# Tuning a minibinder against a MarR family regulator

The surface this binder covers is mostly helical, with exposed tryptophan, leucine and methionine side chains, several positively charged residues, a short loop and the end of the chain. It belongs to a DNA-binding MarR family transcriptional regulator from Actinomycetota. All structures and binding effects described here come from a prediction model, and none from a laboratory measurement.

Target sequence: MKSEWESADDSPGFLLWRVTLAWQRAMRTALAPHDLTHVQFVLLMSTWWLVEHDGPPTQQAVADHAGTDPMMTSQVLRKLADRDLLVRRADPADARARRLDLTAAGRDLLTGALADVERADREYFAAAGEDVAALVRGLRKLA

Starting minibinder, 64 residues: GLTPEEELDRFERDASAKVRAALARGESGDPILEEYLEKRPLTDDELSVFATFYGLFKLLKKHQ

Predicted structure:
Amino acid sequence: MKSEWESADDSPGFLLWRVTLAWQRAMRTALAPHDLTHVQFVLLMSTWWLVEHDGPPTQQAVADHAGTDPMMTSQVLRKLADRDLLVRRADPADARARRLDLTAAGRDLLTGALADVERADREYFAAAGEDVAALVRGLRKLA
Amino acid sequence: GLTPEEELDRFERDASAKVRAALARGESGDPILEEYLEKRPLTDDELSVFATFYGLFKLLKKHQ
Repeated sequence: MKSEWESADDSPGFLLWRVTLAWQRAMRTALAPHDLTHVQFVLLMSTWWLVEHDGPPTQQAVADHAGTDPMMTSQVLRKLADRDLLVRRADPADARARRLDLTAAGRDLLTGALADVERADREYFAAAGEDVAALVRGLRKLA
Repeated sequence: GLTPEEELDRFERDASAKVRAALARGESGDPILEEYLEKRPLTDDELSVFATFYGLFKLLKKHQ
């Protein structure tokens, strides 16, 4: 098999993958004081965002917003509920659906965690220097 | 035995190597990612790494 790329450094896909994993390690380090994994943070953020903009979301809406696998999303949301960081309530309009919201503890934790994540994010991308704006523009087209 | 951090590093390297090899052969990485999800319960940190693989793979497929 021959590829049009001669090394991983020539492939945008391989570079994106490597950068994402390195970035996620930085996120994990920033989140460790909060006892949160990165995916736990992402799902808390997605739930918060949806509550604030659309009202309490379904689990599927959270998975769609976060871009995460629905089964994994269910497992992680259950763990967050077991930690009393979010609640799952019956949907009055559909008895088989659950609507999500953050608890006060979840909102407080998210506020602190977000500040640390934003700092780590800025620090991680500082290596790109003046290219950060171009990177953001490119990534927006692909998202 | 390995520490939890060493176990996570091993998991990440193993998954990364398999996905890269499949991509180099022009194959889909979907079966590899799905196999990890079905094989055994993942730790909380492994779930985060897997979420990254899932998101990246979906994004890369979206633009193929």

Binder helix 3 supplies most of the interface, reaching target W17, V39, M72 and K79, while helix 1 lies along target W17, L21, R25 and R28. Each design is made from the best one so far, called the working design, and compared with it. Mutations carry forward only when predicted binding improves.

## 1. R25F

Binder R25, in helix 1, only grazes target M1. In the prediction, R25F appears to impair binding, and it is dropped. The variant has no reliable bound pose, and so faint an original contact does not explain the loss.

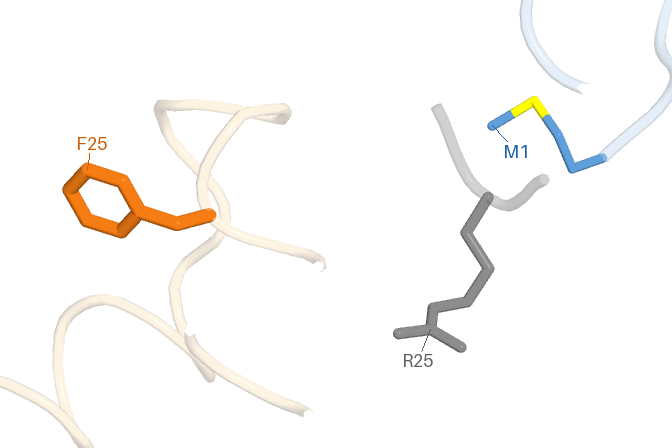
R25F overlaid on the earlier design's pose near target M1, with the old side chain gray, the new one orange and the target blue. Here and below, any dashes link polar atoms that lie close in one sampled model; the text counts only contacts that most of the models share.

## 2. L47E

Binder L47, in helix 3, rests against target M72. Against the working design, L47E likely wins on predicted binding, and it is kept.

E47 forms a salt bridge with target K79, so a complementary charge is a plausible reason for the gain. Elsewhere, binder D44 stops packing against K79, and binder S16 gains a hydrogen bond to target W17.

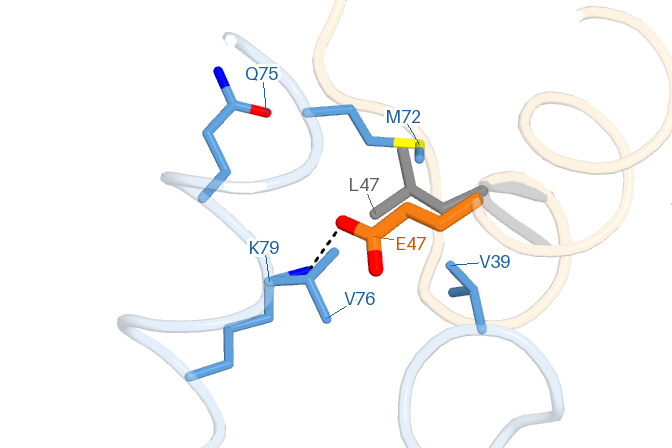
L47E among target V39, M72, Q75, V76 and K79.

## 3. E12M/K62F

Binder E12 touches target L21 and pairs with target R25, while binder K62 hydrogen-bonds to the backbone of target A143. The E12M/K62F variant is predicted to lose a great deal of affinity and is discarded.

It cannot be placed on the target with confidence. Methionine cannot form the salt bridge, and a phenylalanine side chain cannot donate a hydrogen bond, but either mutation or both could be responsible.

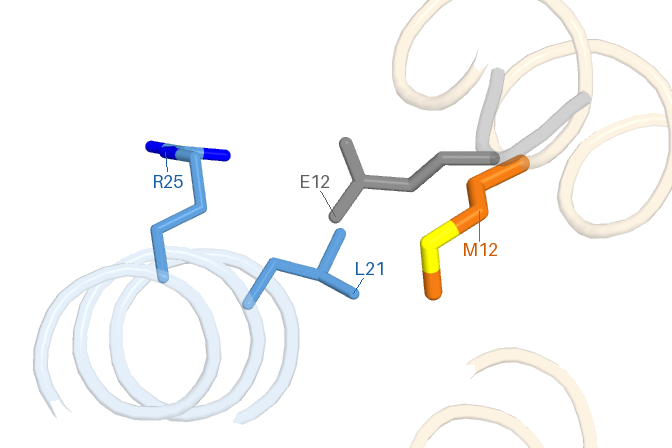
E12M overlaid on the earlier design's pose, beside target L21 and R25.

## 4. V19F

Binder V19, in helix 1, sits against target W17. With V19F, modelled binding improves greatly over the working design, and the mutation joins L47E.

F19 still meets W17, and its ring probably covers the broad indole better than a small valine can. Binder L33 also gains contacts with target D69, M71 and M72, hinting that the binder settles differently as a whole. The hydrogen bond from binder S16 to W17 is lost.

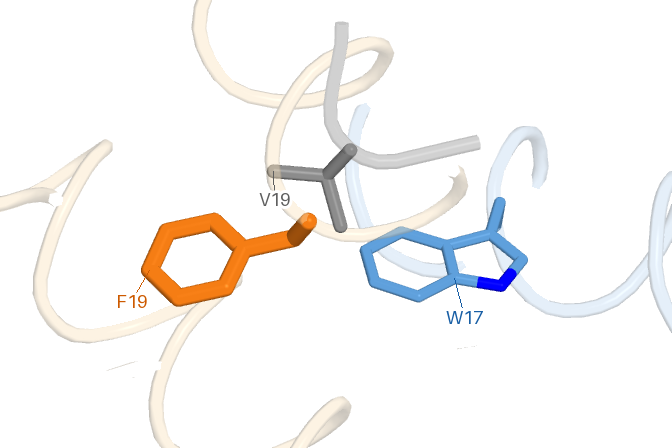
V19F next to target W17.

## 5. L56V

Binder L56, in helix 3, nestles against target L16, W17 and T20. The prediction for L56V is no real change in binding, so leucine stays. Valine reaches the same residues, suggesting that this patch accepts a somewhat smaller hydrophobic side chain.

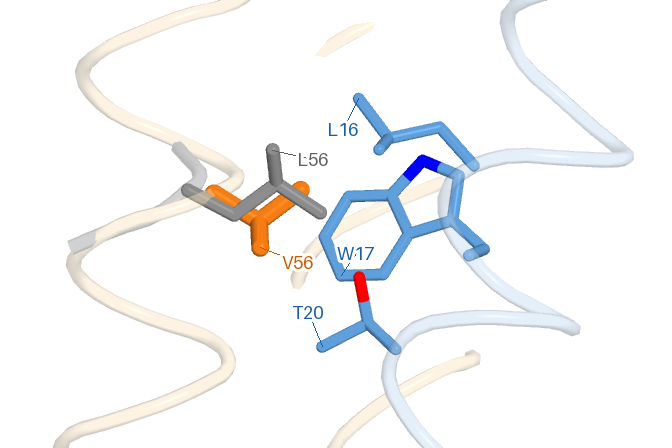
L56V with target L16, W17 and T20.

## 6. Y54P

Binder Y54 lies along the target loop at G67, T68 and D69. Y54P appears to impair computed binding severely and is rejected.

No dependable pose emerges. Proline removes the aromatic surface and also lacks the backbone NH that a helix uses for hydrogen bonding, so it could harm both the loop contact and helix 3 itself.

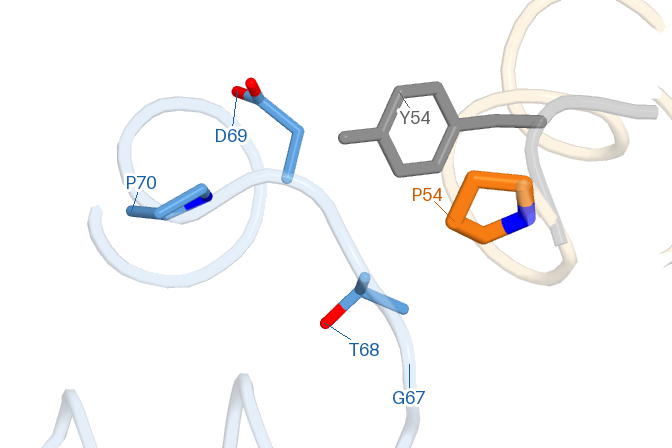
Y54P beside target G67, T68, D69 and P70.

## 7. D45K

Binder D45 forms a salt bridge with target R28. Against the working design, D45K likely ties on predicted binding and is not adopted.

K45 packs against R28, while binder E12 picks up a salt bridge to that arginine. This replacement partner may be why the charge reversal is tolerated.

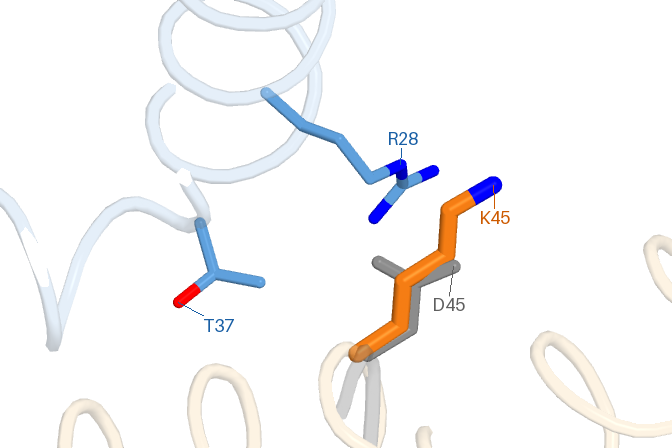
D45K near target R28 and T37.

## 8. D44Y

Binder D44, early in helix 3, makes a salt bridge with target K79. The D44Y variant loses much of its predicted affinity, so aspartate stays.

Y44 packs against target T37 and Q40 instead, and binder S48 trades its hydrogen bond to target Q24 for one to T37. The likely cost is the lost charge pair, perhaps compounded by a bulky ring disturbing the neighboring polar contacts.

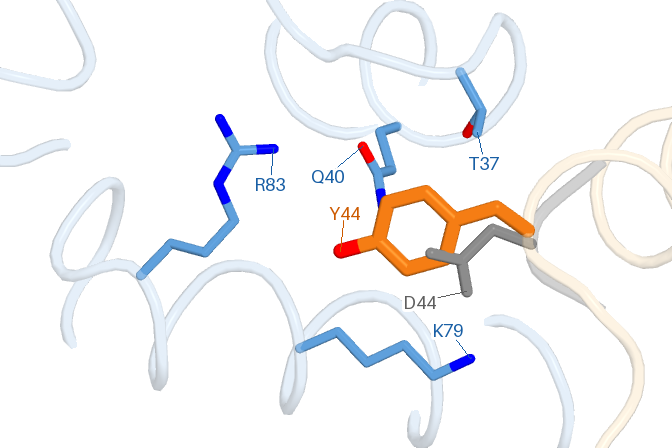
D44Y among target T37, Q40, K79 and R83.

## 9. D30E/F53I

Binder D30, in a loop, sits close to the like charge of target D69, and binder F53 contacts target W17 and L21. D30E/F53I is predicted to be a better binder, and both mutations carry forward.

E30 has no persistent target contact, while I53 keeps both partners. Binder S16 now packs against and hydrogen-bonds to W17, and binder T52 reaches L21. Binder D9 loses a salt bridge to target R25, and binder L60 loses contact with target L16. Less repulsion, a better fit beside W17, or both could explain the gain, since neither mutation is tested alone.

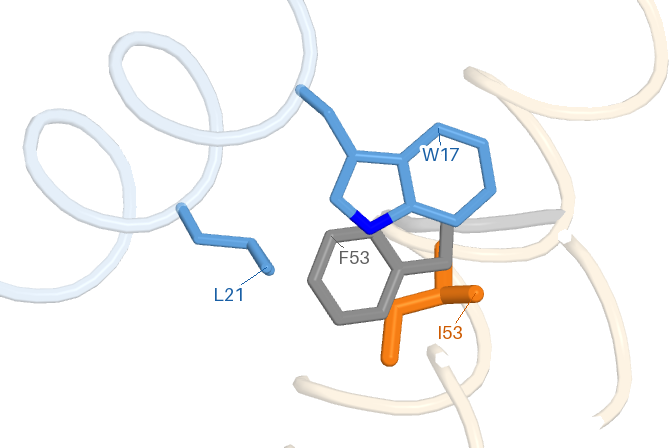
F53I beside target W17 and L21.

## 10. F50V

Binder F50, in helix 3, leans on target M72. With V in its place, computed binding holds steady versus the working design, which retains F50.

V50 still touches M72, and nearby contacts shuffle: binder L37 gains M72, for example, while binder E47 moves from M72 to target V76. An aromatic ring seems unnecessary here.

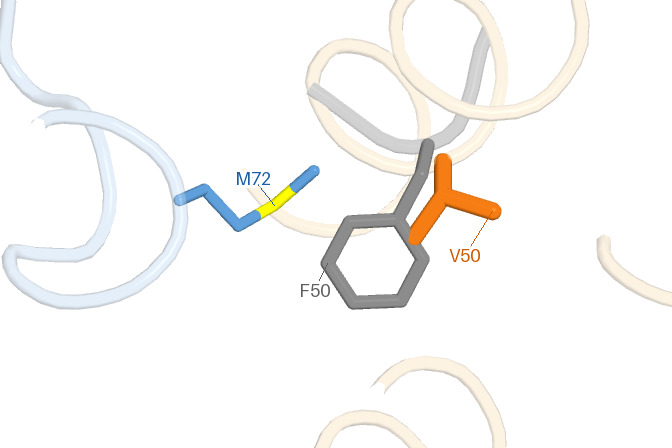
F50V next to target M72.

## 11. E34D

Binder E34, in helix 2, makes only glancing contact with target M71. For E34D, no change in binding is expected, and it is set aside. The shorter aspartate keeps the charge and stays just as peripheral, which probably explains the tie.

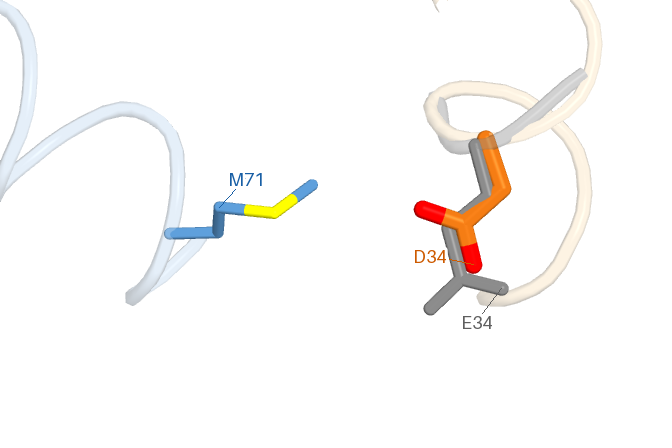
E34D near target M71.

## 12. T52Q

Binder T52 packs against target L21 and Q24. T52Q appears to have essentially no effect on modelled binding, so threonine remains.

Q52 keeps those partners, adds target T20 and hydrogen-bonds to target H38. Binder S48 also gains a backbone hydrogen bond to Q24. The cost of desolvating and ordering a longer polar side chain may cancel these additions.

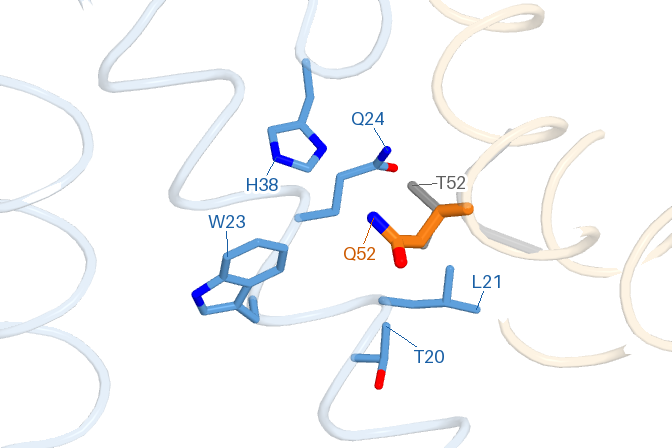
T52Q among target T20, L21, W23, Q24 and H38.

## 13. E5D

Binder E5 forms a salt bridge with target R28. E5D likely ties with the working design on predicted binding and is not kept.

The shorter D5 has no stable target contact, and binder L33 loses its contact with target M71. The salt bridge seems dispensable, perhaps because water competes well for charges at the edge of an interface.

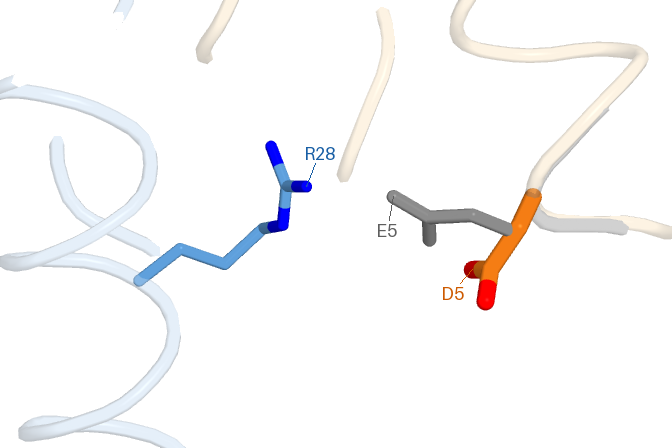
E5D near target R28.

## 14. E12Y/R20E

Binder E12 contacts target L21 and pairs with target R25, and binder R20 lies against target W17. The E12Y/R20E variant suffers a large loss of predicted affinity and is discarded.

Y12 packs against W17 and L21 and hydrogen-bonds to the target backbone at W17 and R18. E20 touches target F14 and W17, and binder E5 takes up the bridge to R25. However, binder S16 loses its hydrogen bond to W17, and binder T52 leaves L21. Disturbed packing around the tryptophan is a plausible cause, though it cannot be assigned to one mutation.

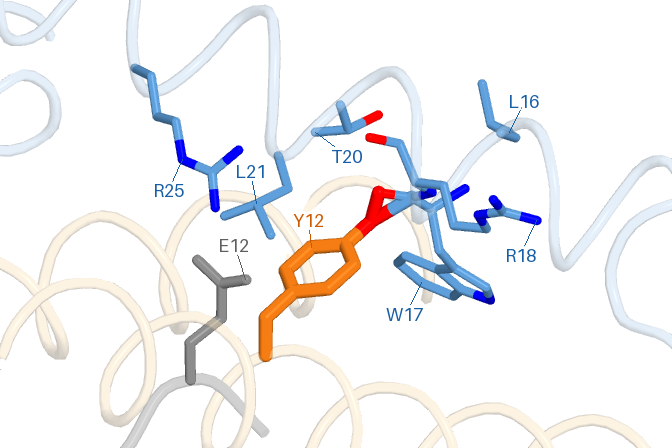
E12Y with target W17, R18, L21, R25 and their neighbors.

## 15. E12Q

This mutation removes the charge of binder E12, the partner of target L21 and R25, while preserving its size. With E12Q, predicted binding holds steady, and the working design is unchanged.

Q12 keeps the L21 contact without the salt bridge, and binder S48 gains a backbone hydrogen bond to target Q24. Losing that bridge alone is therefore unlikely to explain designs 3 and 14.

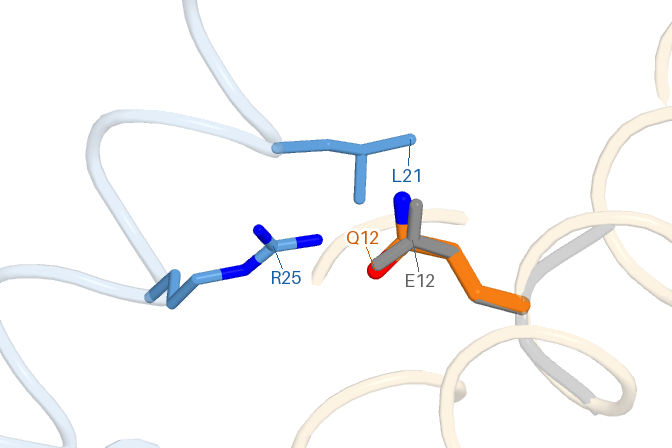
E12Q beside target L21 and R25.

## 16. K39H/E47L

Binder K39 has no lasting target contact, while binder E47 touches target M72 and pairs with target K79. K39H/E47L brings no appreciable change in computed binding, and neither mutation is adopted.

L47 packs against target M72 and V76. Binder L33 loses its contacts, but binder L37 gains M72, D44 packs against K79, and L8 reaches target R28. Restoring leucine might have been expected to undo the gain in design 2. The tie suggests that glutamate's advantage depends on the rest of the binder, although an effect of K39H cannot be excluded.

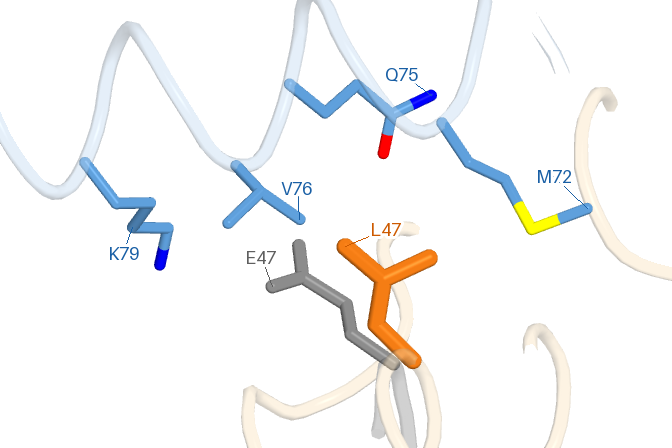
E47L among target M72, Q75, V76 and K79.

## 17. E12A/L56N

Binder E12 meets target L21 and R25, and binder L56 covers target L16, W17 and T20. E12A/L56N appears to impair predicted binding and is dropped.

A12 makes no consistent contact. N56 keeps W17 and T20 and hydrogen-bonds to T20, but gives up L16, which binder L60 now touches. The hydrogen bond from binder S16 to W17 also disappears. A polar amide on a largely hydrophobic patch may be costly, as may the missing packing at position 12.

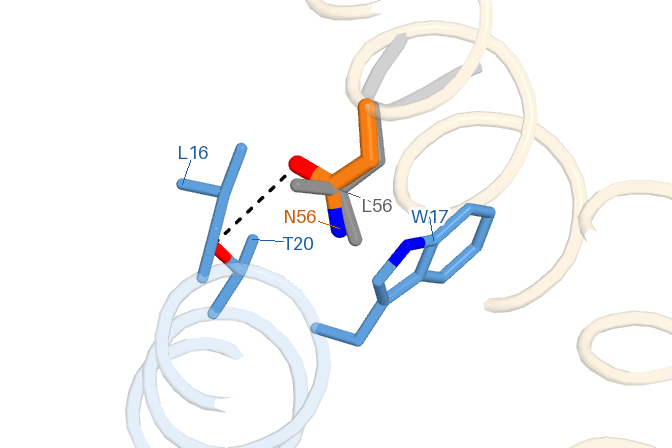
L56N with target L16, W17 and T20.

## 18. S16E/Y54R

Binder S16 packs against and hydrogen-bonds to target W17, and binder Y54 covers target G67, T68 and D69. Against the working design, S16E/Y54R likely loses heavily on predicted binding and is rejected.

The variant has no trustworthy pose. Glutamate might crowd W17, and arginine might fit the loop poorly, but this pair alone cannot separate those explanations.

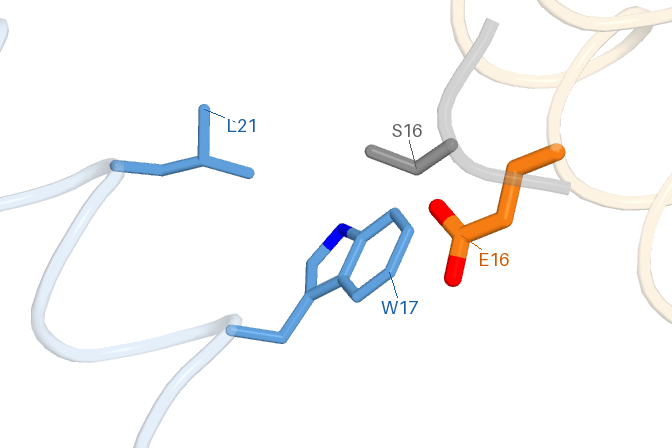
S16E overlaid on the earlier design's pose, near target W17 and L21.

## 19. Y54R

Here binder Y54, which lies on target G67, T68 and D69, changes alone. Y54R is predicted to be a far worse binder, so tyrosine stays.

Again the bound pose is uncertain. Y54R is enough to account for a loss like that in design 18, leaving the effect of S16E unknown. Arginine suits helices and could in principle pair with D69, so its failure alongside proline suggests that the tyrosine's fit against the loop is what matters.

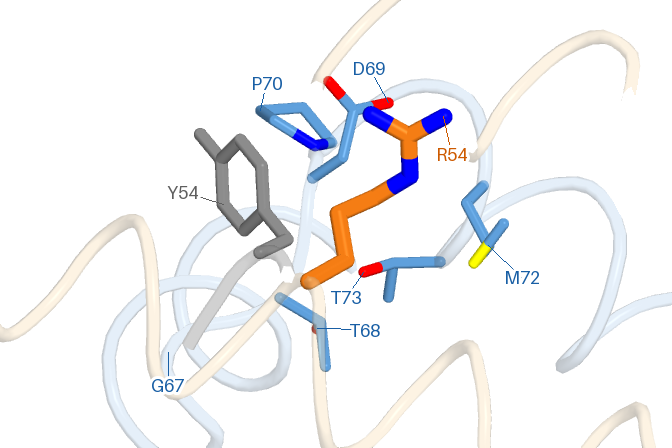
Y54R overlaid on the earlier design's pose, beside target G67, T68, D69, P70, M72 and T73.

## The final design and what this target favors

The best design overall is design 9, which carries V19F/D30E/L47E/F53I and is predicted to bind far better than the start, with a confidently modelled interface.

Final sequence: GLTPEEELDRFERDASAKFRAALARGESGEPILEEYLEKRPLTDDEESVFATIYGLFKLLKKHQ

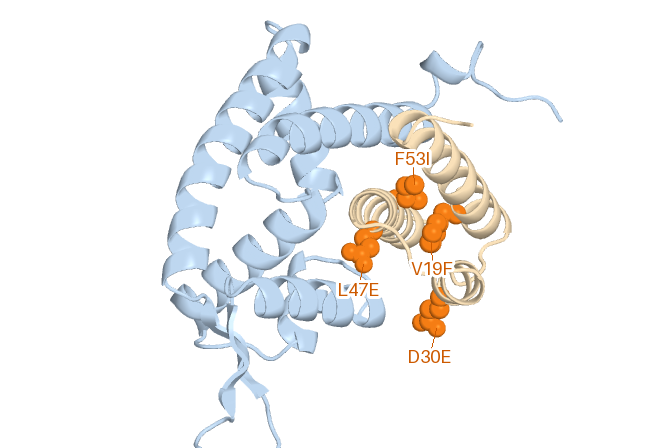
The final complex, with the target pale blue, the binder pale orange and the side chains that differ from the start shown as orange spheres.

The predictions favor hydrophobic cover around target W17 and L21. Phenylalanine at binder position 19 gives the clearest single gain, and it sits alongside isoleucine at 53 and leucine or valine at 56. Against the target loop from G67 to D69, they favor keeping tyrosine at binder position 54.

Near target K79, they favor aspartate at binder position 44 and, depending on context, glutamate at 47. Target M72 accepts either phenylalanine or valine from position 50. The salt bridges from binder positions 5, 12 and 45 each look dispensable on their own, and extra hydrogen bonding from position 52 brings no predicted benefit.

The binder changes to avoid, on these predictions, are proline or arginine at 54, tyrosine at 44 and, for unclear reasons, phenylalanine at 25. E12M/K62F, E12Y/R20E and E12A/L56N are also disfavored, though only as pairs.